Designing a minibinder against a Halobacteriovorax zinc/iron-chelating domain-containing protein

Target sequence: MTNKAQNLYEHLLSSFELPNYAVRRSVLNENMNSLLDREINCFSCSGLCCTFVSNSMQTDPVQTLELYLFLKDNNRWNDELIAELKEVIRNNRLDYEIQTGAGSMFRRTYTCPFYNKGPKGCSISPEWKPFGCLGFNAKSSGASEGSDCHSDLDLLQKREDLFEGREELANHYLKEKLDLYWDKLPMPVALLELNKKLISEEV

Starting binder sequence: GPSREQIIRMLYSELAVTLIDRYDEDGSEESKQRLDNFGDFLGEYIVNDPAIFDQLAELFAGEDRERAEELIEEYQARLQ

Co-folded model of the target and the binder:
């Protein structure tokens, strides 16, 4: 069941000499580990960055495929998750794009479906999280409800530069191979759209 | 607290949901026009006027959504 998606992923990486999900995130996770040494982590924080107040995460096709594979491999891709993804889309109207002119769209917030209700933290393993999540860090441990967090744009750019445009090529290939209409979508929409295309090819 | 950008993005996301839901409920030309005007306002807002940002952020922080919507309409009229 995951073999087709896994084979597609492996082919995509080899075609563009692109390291796997873990290596592509290694710089970000090394930074997270250094923050853990200072007791700066999501376990001591409210997780505000995962909620409607601040979360506007969008994922490209390759990151979406990596997250999809993680969910499949951990037996978490099921009807309950699909229903939760649809609920997030409906409640935040992520099904409707608001154009702001010149081909731009308004990037909107939503509560992440992988946010642990009640406990602080994300249910996705760090090696599989979207880059923006890994690059969004608190400045001090436990002190705020996520209001101390910010995007580390320099770190995110350093990560991207390591792969010298090969990620863009891989994303373009995946778009053509699966006939995807999007470069990035809100993560719940991206997951459902990718799943739709993967299932239709299995038939 | 949250950064100014985070507050504003959250507030406009909440307003967007309201405007989209109103359009779905009645399908009227007025509701469609409000939604289109909101998109145009966001385009202008990103580029041009931090004072509008401050007023809207203050109103939404005070949870006066009705007044904030009225102010958006007022500024759209002034931008035309």
């Amino acid at each position: 069941m995951t073999n087709k998606a896994q084979n597609l992923y492996e082919h995509l990486l080899s075609s563009f000499e692109l390291p796997n999900y873990a290596v592509r995130r290694s710089v970000l996770n090394e930074n997270m580990n250094s923050l853990l040494d200072r007791e700066i982590n999501c376990f001591s924080c409210s997780g505000l960055c995962c909620t409607f107040v601040s979360n506007s995460m969008q994922t490209d096709p390759v990151q979406t495929l990596e997250l999809y594979l993680f969910l499949k491999d951990n037996n978490r891709w099921n009807d309950e998750l699909i229903a939760e993804l649809k609920e997030v889309i409906r409640n935040n109207r992520l099904d409707y794009e608001i154009q702001t002119g010149a081909g731009s769209m308004f990037r909107r917030t939503y509560t992440c479906p992988f946010y642990n209700k009640g406990p602080k933290g994300c249910s996705i393993s760090p090696e599989w999280k979207p880059f923006g999540c890994l690059g969004f860090n608190a400045k001090s441990s436990g002190a705020s409800e996520g209001s101390d967090c910010h995007s580390d744009l320099d770190l995110l750019q350093k990560r991207e530069d390591l792969f010298e445009g090969r990620e863009e090529l891989a994303n373009h290939y995946l778009k053509e191979k699966l006939d995807l209409y999007w470069d990035k979508l809100p993560m719940p929409v991206a997951l459902l759209e990718l799943n739709k295309k993967l299932i239709s090819e299995e038939v | 607290g949250p950064s100014r950008e985070q507050i504003i993005r959250m507030l406009y996301s909440e307003l967007a949901v309201t405007l989209i839901d109103r359009y779905d409920e009645d399908g009227s030309e007025e509701s469609k026009q409000r939604l289109d005007n909101f998109g145009d306002f966001l385009g202008e807002y990103i580029v041009n006027d931090p004072a509008i940002f401050d007023q809207l952020a203050e109103l939404f922080a005070g949870e006066d959504r009705e007044r904030a919507e009225e102010l958006i309409e007022e500024y759209q009229a002034r931008l035309q």

All structures and changes in binding described here were predicted by computation, not measured.

1. The first design was V17W+L35R. V17, in the binder's first helix, had packed against target N92, and L35, in the second helix, against target Y96 and I98. The pair was predicted to be strongly deleterious, and the starting design remained the running best. No reliable binding pose emerged. Tryptophan may have been too bulky, or arginine too polar for a hydrophobic patch.

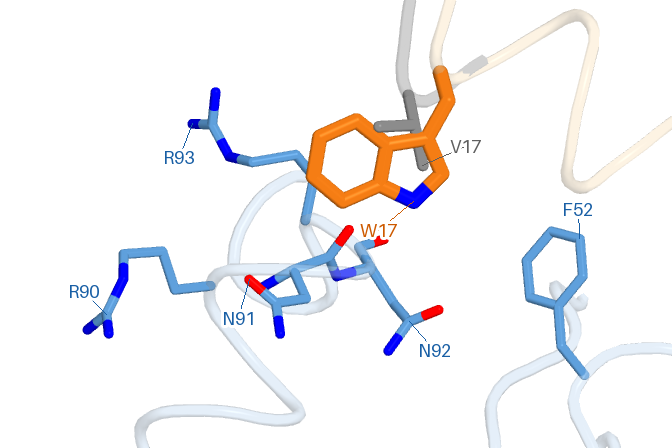
V17W overlaid on the earlier pose near target N92 and R93, with the old side chain gray, the new one orange and target residues blue. Here and below, any dashes link polar atoms that lie close in one sampled model; the text goes by what most predictions agree on, which may be fewer bonds.

2. D24N+L42F altered a first-helix salt bridge to target R93 and a second-helix contact with target T100 and F106. It ranked worse and was dropped. The model could not place this binder with confidence. Asparagine lacks the charge for a salt bridge and phenylalanine needs more room than leucine, so either could have been responsible.

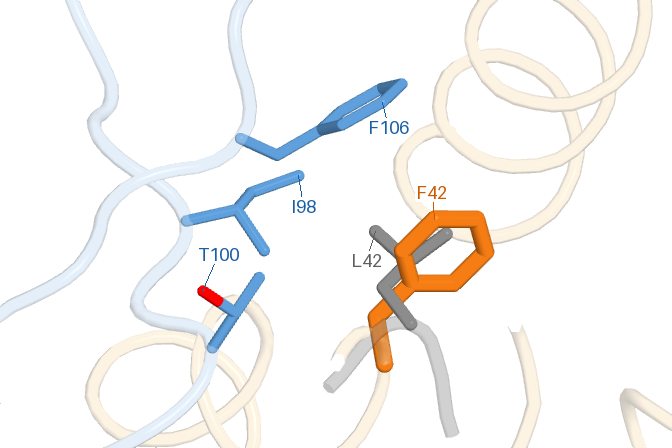
L42F overlaid on the earlier pose, with target I98, T100 and F106.

3. In Y12M+L35P, the outgoing residues were first-helix Y12, which lay against target F106, and L35, against target Y96 and I98. The substitutions were predicted to diminish binding and were not kept. The pose was again uncertain. Proline tends to break helices, though losing the aromatic ring at position 12 could also have mattered.

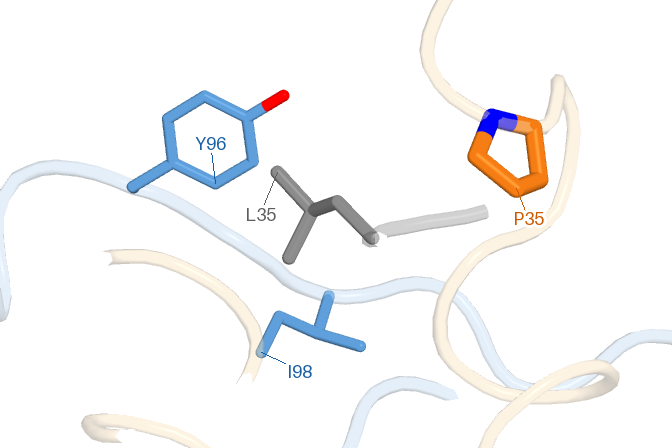
L35P overlaid on the earlier pose, with target Y96 and I98.

4. R9M+M10K changed neighbors in the first helix. R9 had touched target F106, R107 and T109 and hydrogen-bonded to the R107 backbone, while M10 had rested on target F52 and V53. The result was predicted to be neutral, leaving the running best unchanged. M9 kept only F106, K10 retained both partners, and binder A16 gained packing with F106. Lysine's long hydrocarbon stem probably stood in for methionine.

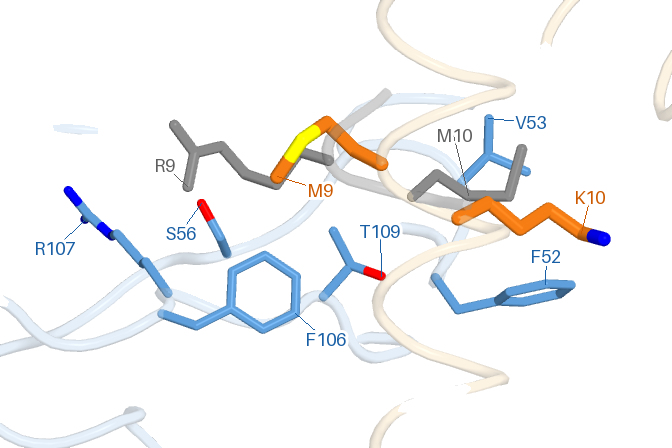
R9M+M10K with target F52, V53, F106, R107 and T109.

5. Next came Q6N+A16E+G39M. In the first helix, Q6 had hydrogen-bonded to target S54 and A16 had grazed target I98 and R108; second-helix G39 had brushed target I98, Q99 and T100. This design ranked far worse and was discarded. With no dependable pose, the cause was unclear. The shorter asparagine may have missed its partner, or larger residues at 16 and 39 may have crowded the target.

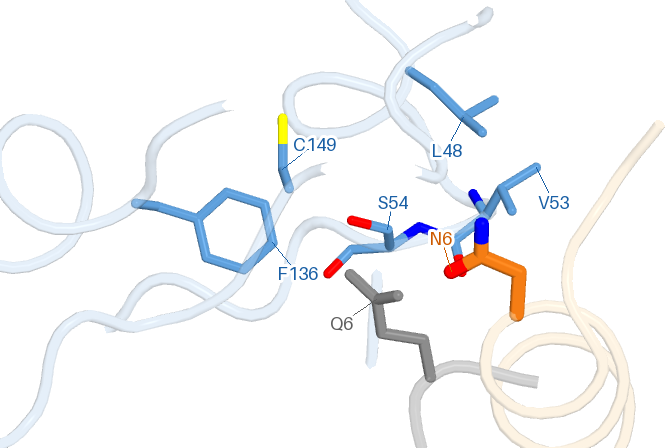
Q6N overlaid on the earlier pose, near target V53 and S54.

6. I20V+D21E modified the first helix where I20 had packed against target R93, Y96 and I98, and D21 had formed a salt bridge with R93. It ranked about level with the running best and was not adopted. V20 lost I98 and E21 only skimmed target R90 and R93, while binder Y23 picked up Y96. That new contact may have offset the losses.

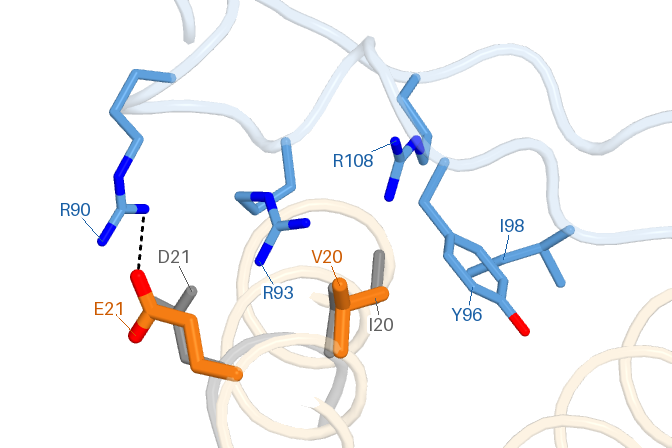
I20V+D21E with target R90, R93, Y96 and I98.

7. I20W alone replaced the same isoleucine, nestled among target R93, Y96 and I98. It was predicted to diminish binding sharply and was set aside. No convincing complex formed in the model. Since valine had been tolerated in design 6, the likely problem was a ring system too large for the space.

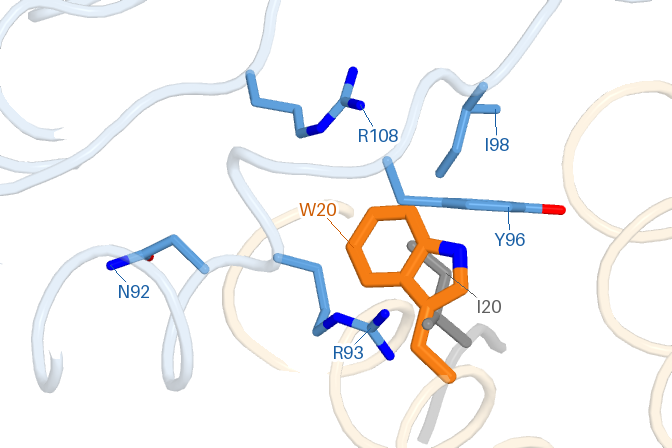
I20W with target R93, Y96, I98 and R108.

8. L35I swapped the second-helix leucine on target Y96 and I98 for its isomer. The substitution was predicted to be beneficial, and this design became the running best. I35 kept both contacts, and binder Y23 now packed against Y96 too. Branching closer to the backbone may have improved the fit while preserving the hydrophobic character that arginine had lacked and the helix that proline had threatened.

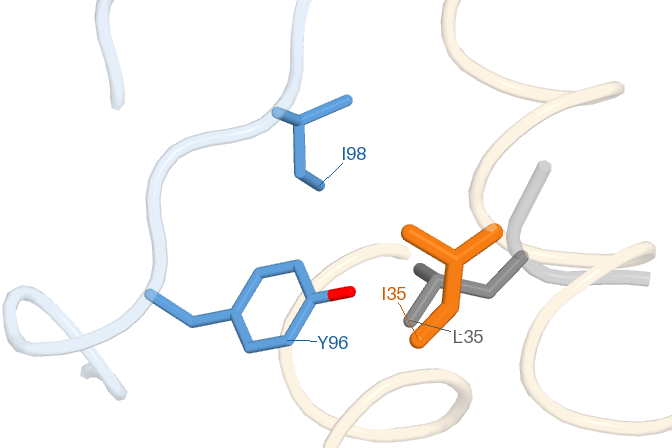
L35I with target Y96 and I98.

9. A16D+D24L replaced the alanine lightly touching target I98, F106 and R108, and the aspartate paired with target R93. It ranked far worse, so the L35I design stayed ahead. The binder could not be positioned reliably. Plausibly, it suffered from burying a charge at 16, giving up the salt bridge at 24, or both.

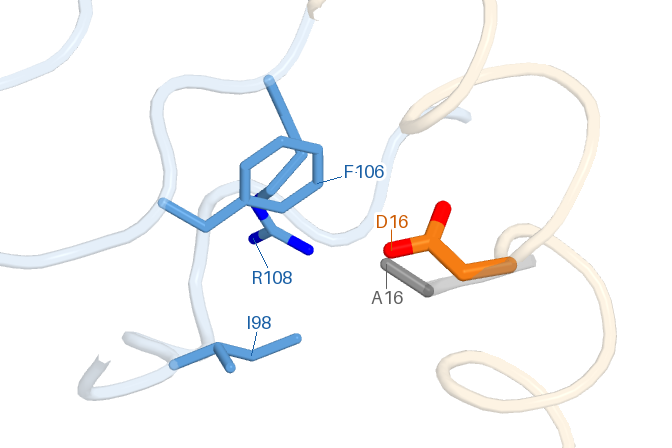
A16D overlaid on the earlier pose, with target I98, F106 and R108.

10. R9Y+K32E removed two positive side chains. R9 had packed on target T109 and hydrogen-bonded to the R107 backbone, close to that arginine's like charge; second-helix K32 had just reached target Y96. The pair was predicted to boost binding, and both were carried forward. Y9 only grazed F106 and T109, E32 had no lasting target contact, and binder S13 packed against target F52. Less repulsion from this arginine-rich surface may have helped, although removing R9 in design 4, while adding a lysine next door, had brought no gain.

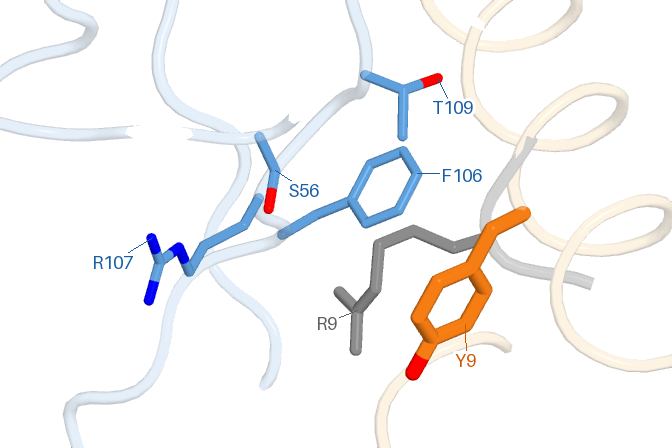
R9Y with target F106, R107 and T109.

11. A16D+I20V combined substitutions previously tried with other partners. A16 now sat against target F106, and I20 against target R93, Y96 and I98. The combination was predicted to be highly deleterious and was rejected. Its pose was unresolved. Suspicion fell on A16D, because I20V had been tolerated earlier and every design with an acid at 16 had fared badly.

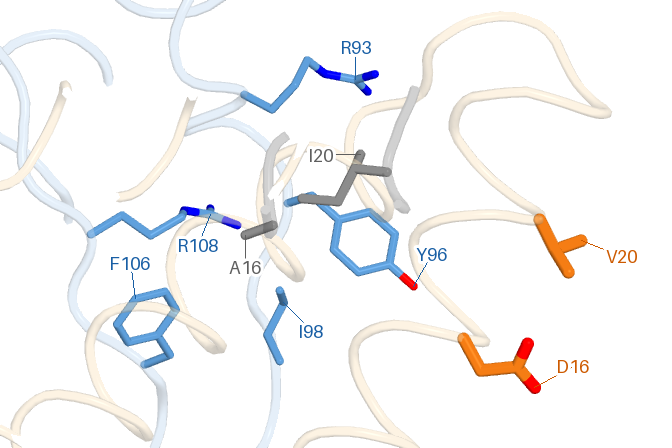
A16D+I20V overlaid on the earlier pose, with target R93, Y96, I98 and F106.

12. P2K+Q6E+Y12V reworked the binder's N-terminal end. P2, in the opening loop, and Q6 had both touched target V53; Q6 had also hydrogen-bonded to the target G146 backbone, and Y12 had leaned on target F106. The design ranked worse and was not retained. K2 and V12 kept their partners, but E6 merely brushed G146, and binder V17 lost contact with target R93. Glutamate cannot donate a hydrogen bond as glutamine does, and valine covers less surface than tyrosine; either might explain the decline.

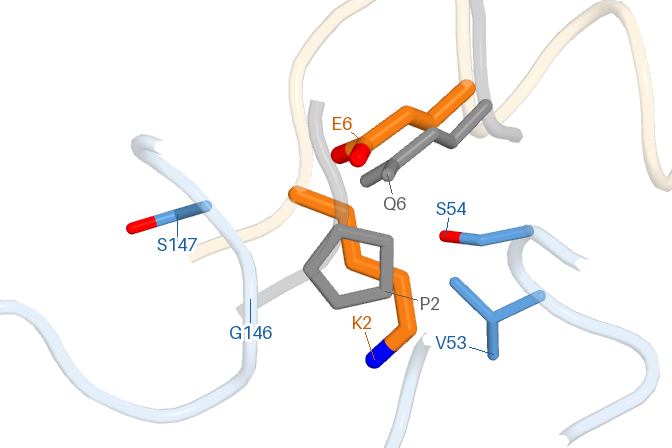
P2K and Q6E with target V53, S54, G146 and S147.

13. D40A trimmed a second-helix aspartate that had only marginal contact with target Q99. It was predicted to diminish binding greatly, and D40 stayed. A40 touched Q99 just as lightly, while binder E14 lost its packing against target F52. These contacts did not explain so large an effect.

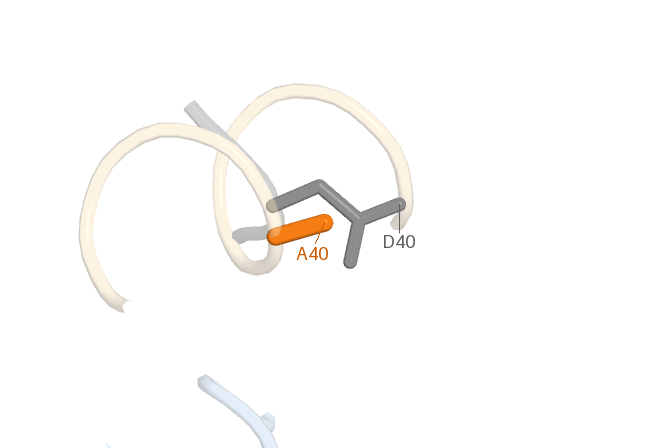
D40A, with no target residue close enough to be drawn.

14. G1H+A16W enlarged the N-terminal glycine, which had skimmed target E145 and S147, and the alanine against target F106. It ranked far worse and was abandoned. No trustworthy pose was found. The histidine's role could not be separated out, but together with the acidic variants, this suggested that position 16 had little room beyond a methyl group.

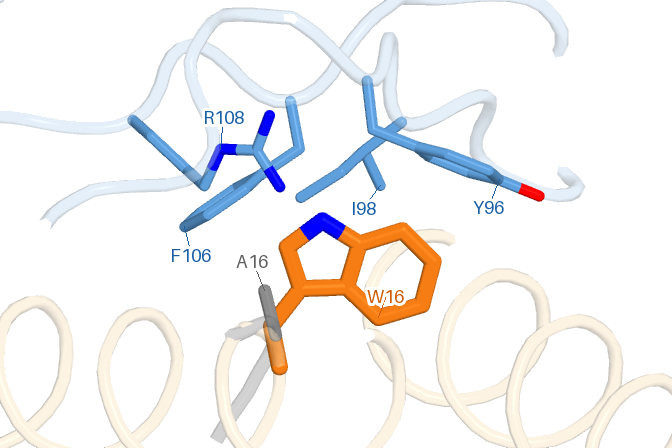
A16W with target Y96, I98, F106 and R108.

15. S13N+D26E changed two first-helix residues. S13 had packed against target F52 and R108 and hydrogen-bonded to the side chain and backbone of target T109; D26 had no persistent target contact. The design was predicted to boost binding and took over as the running best. N13 kept F52 and the T109 bonds, added a hydrogen bond to R108, and packed against F106 and T109. E26 stayed off the interface. The longer amide, able to donate and accept hydrogen bonds, was the likelier contributor, though it was never tested alone.

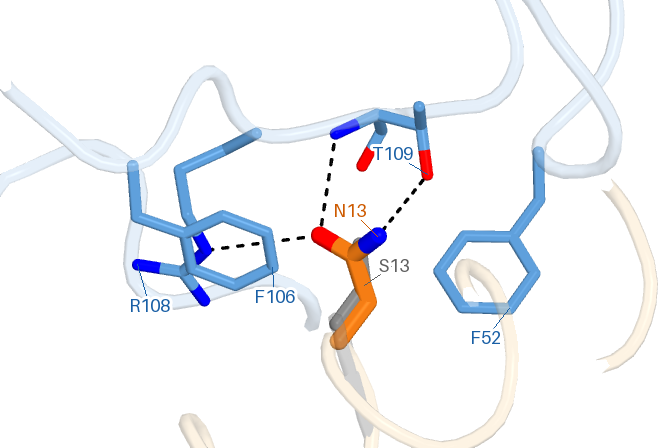
S13N with target F52, F106, R108 and T109.

16. T18I+E30D+I46D involved the first helix, the second helix and a loop, respectively, at positions with no regular target contact. It ranked better, and all three substitutions joined the running best. The new residues also stayed clear of the target, but binder F38 gained packing against target F106. A subtle adjustment of the binder's helices was possible, though the contacts did not reveal which substitution mattered.

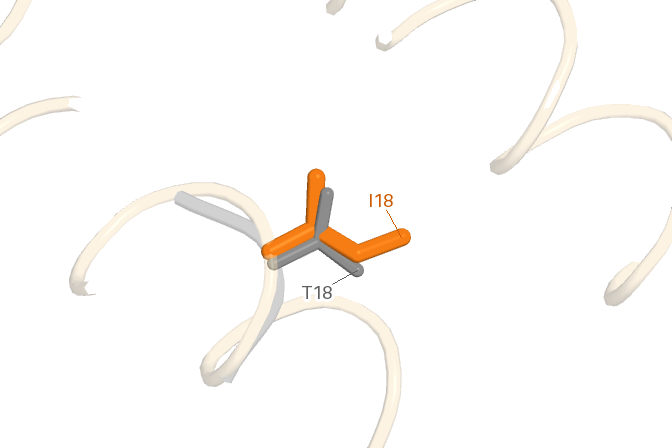
T18I, with no target residue close enough to be drawn.

17. P2F+V17D replaced the proline on target V53 and the valine on target N92 and R93. The pair was predicted to be deleterious and was left out. F2 still touched V53. D17 kept R93 and formed a salt bridge with target R108, but lost N92, and binder F38 lost F106. The new charge pair may not have repaid the cost of stripping water from aspartate, though P2F could also have contributed.

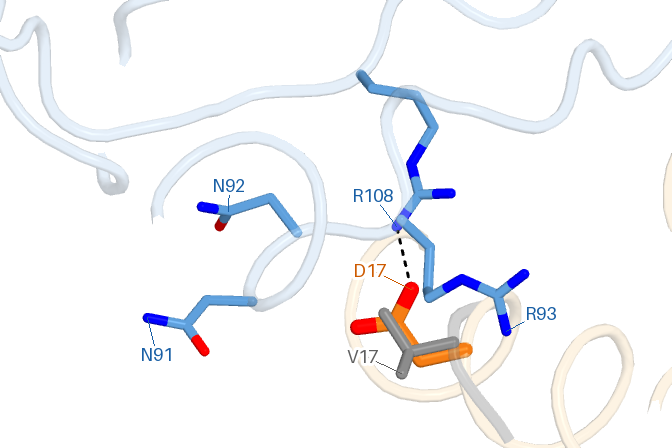
V17D with target N91, N92, R93 and R108.

18. Y12A cut back the first-helix tyrosine lying against target F106. It ranked far worse, and the tyrosine was kept. A12 still touched F106, but the binder shifted: P2 and Q6 left target V53, and N13 left target F52. Binder F41, F60 and A61 instead met target F52, I98 and Q99, respectively. The aromatic ring probably helped hold the helix in place, consistent with the poorer designs containing methionine or valine there.

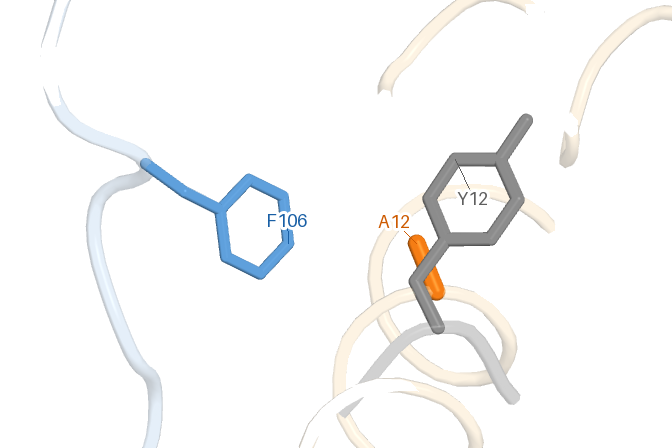
Y12A with target F106.

The best design overall was design 16, which carried R9Y+S13N+T18I+D26E+E30D+K32E+L35I+I46D. It ranked far better than the start, and its interface was predicted with confidence. In that model, Y9 packed against target F106 and T109 and hydrogen-bonded to the R107 backbone.

Final binder sequence: GPSREQIIYMLYNELAVILIDRYDEEGSEDSEQRIDNFGDFLGEYDVNDPAIFDQLAELFAGEDRERAEELIEEYQARLQ

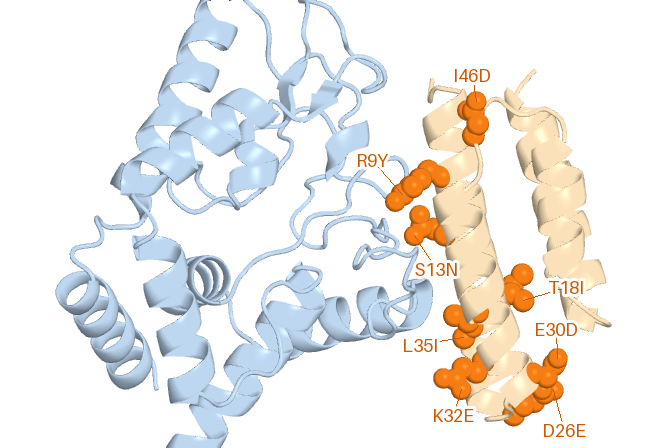
The final complex, with the target pale blue, the binder pale orange and side chains that differ from the start as orange spheres.

For this target, the predictions favored hydrophobic packing bordered by polar contacts. Target F106 was surrounded by binder Y9, Y12, N13, A16, F38 and L42, with an aromatic ring preferred at 12 and a small residue at 16. Target Y96 and I98 suited branched aliphatic side chains at binder positions 20 and 35, with Y23 alongside. Binder P2, Q6, M10 and E14 covered target F52 and V53, and V17 rested on target N92 and R93. Among the polar contacts, the models favored glutamine at 6 for the target G146 backbone, asparagine at 13 for target R108 and T109, and aspartates at 21 and 24 for the R90 and R93 arginines.

The predictions argued most directly against tryptophan at binder position 20 and alanine at 12 or 40. Evidence from combined substitutions also discouraged bulk or negative charge at 16 and 17, arginine or proline at 35, and removing the charge at 24.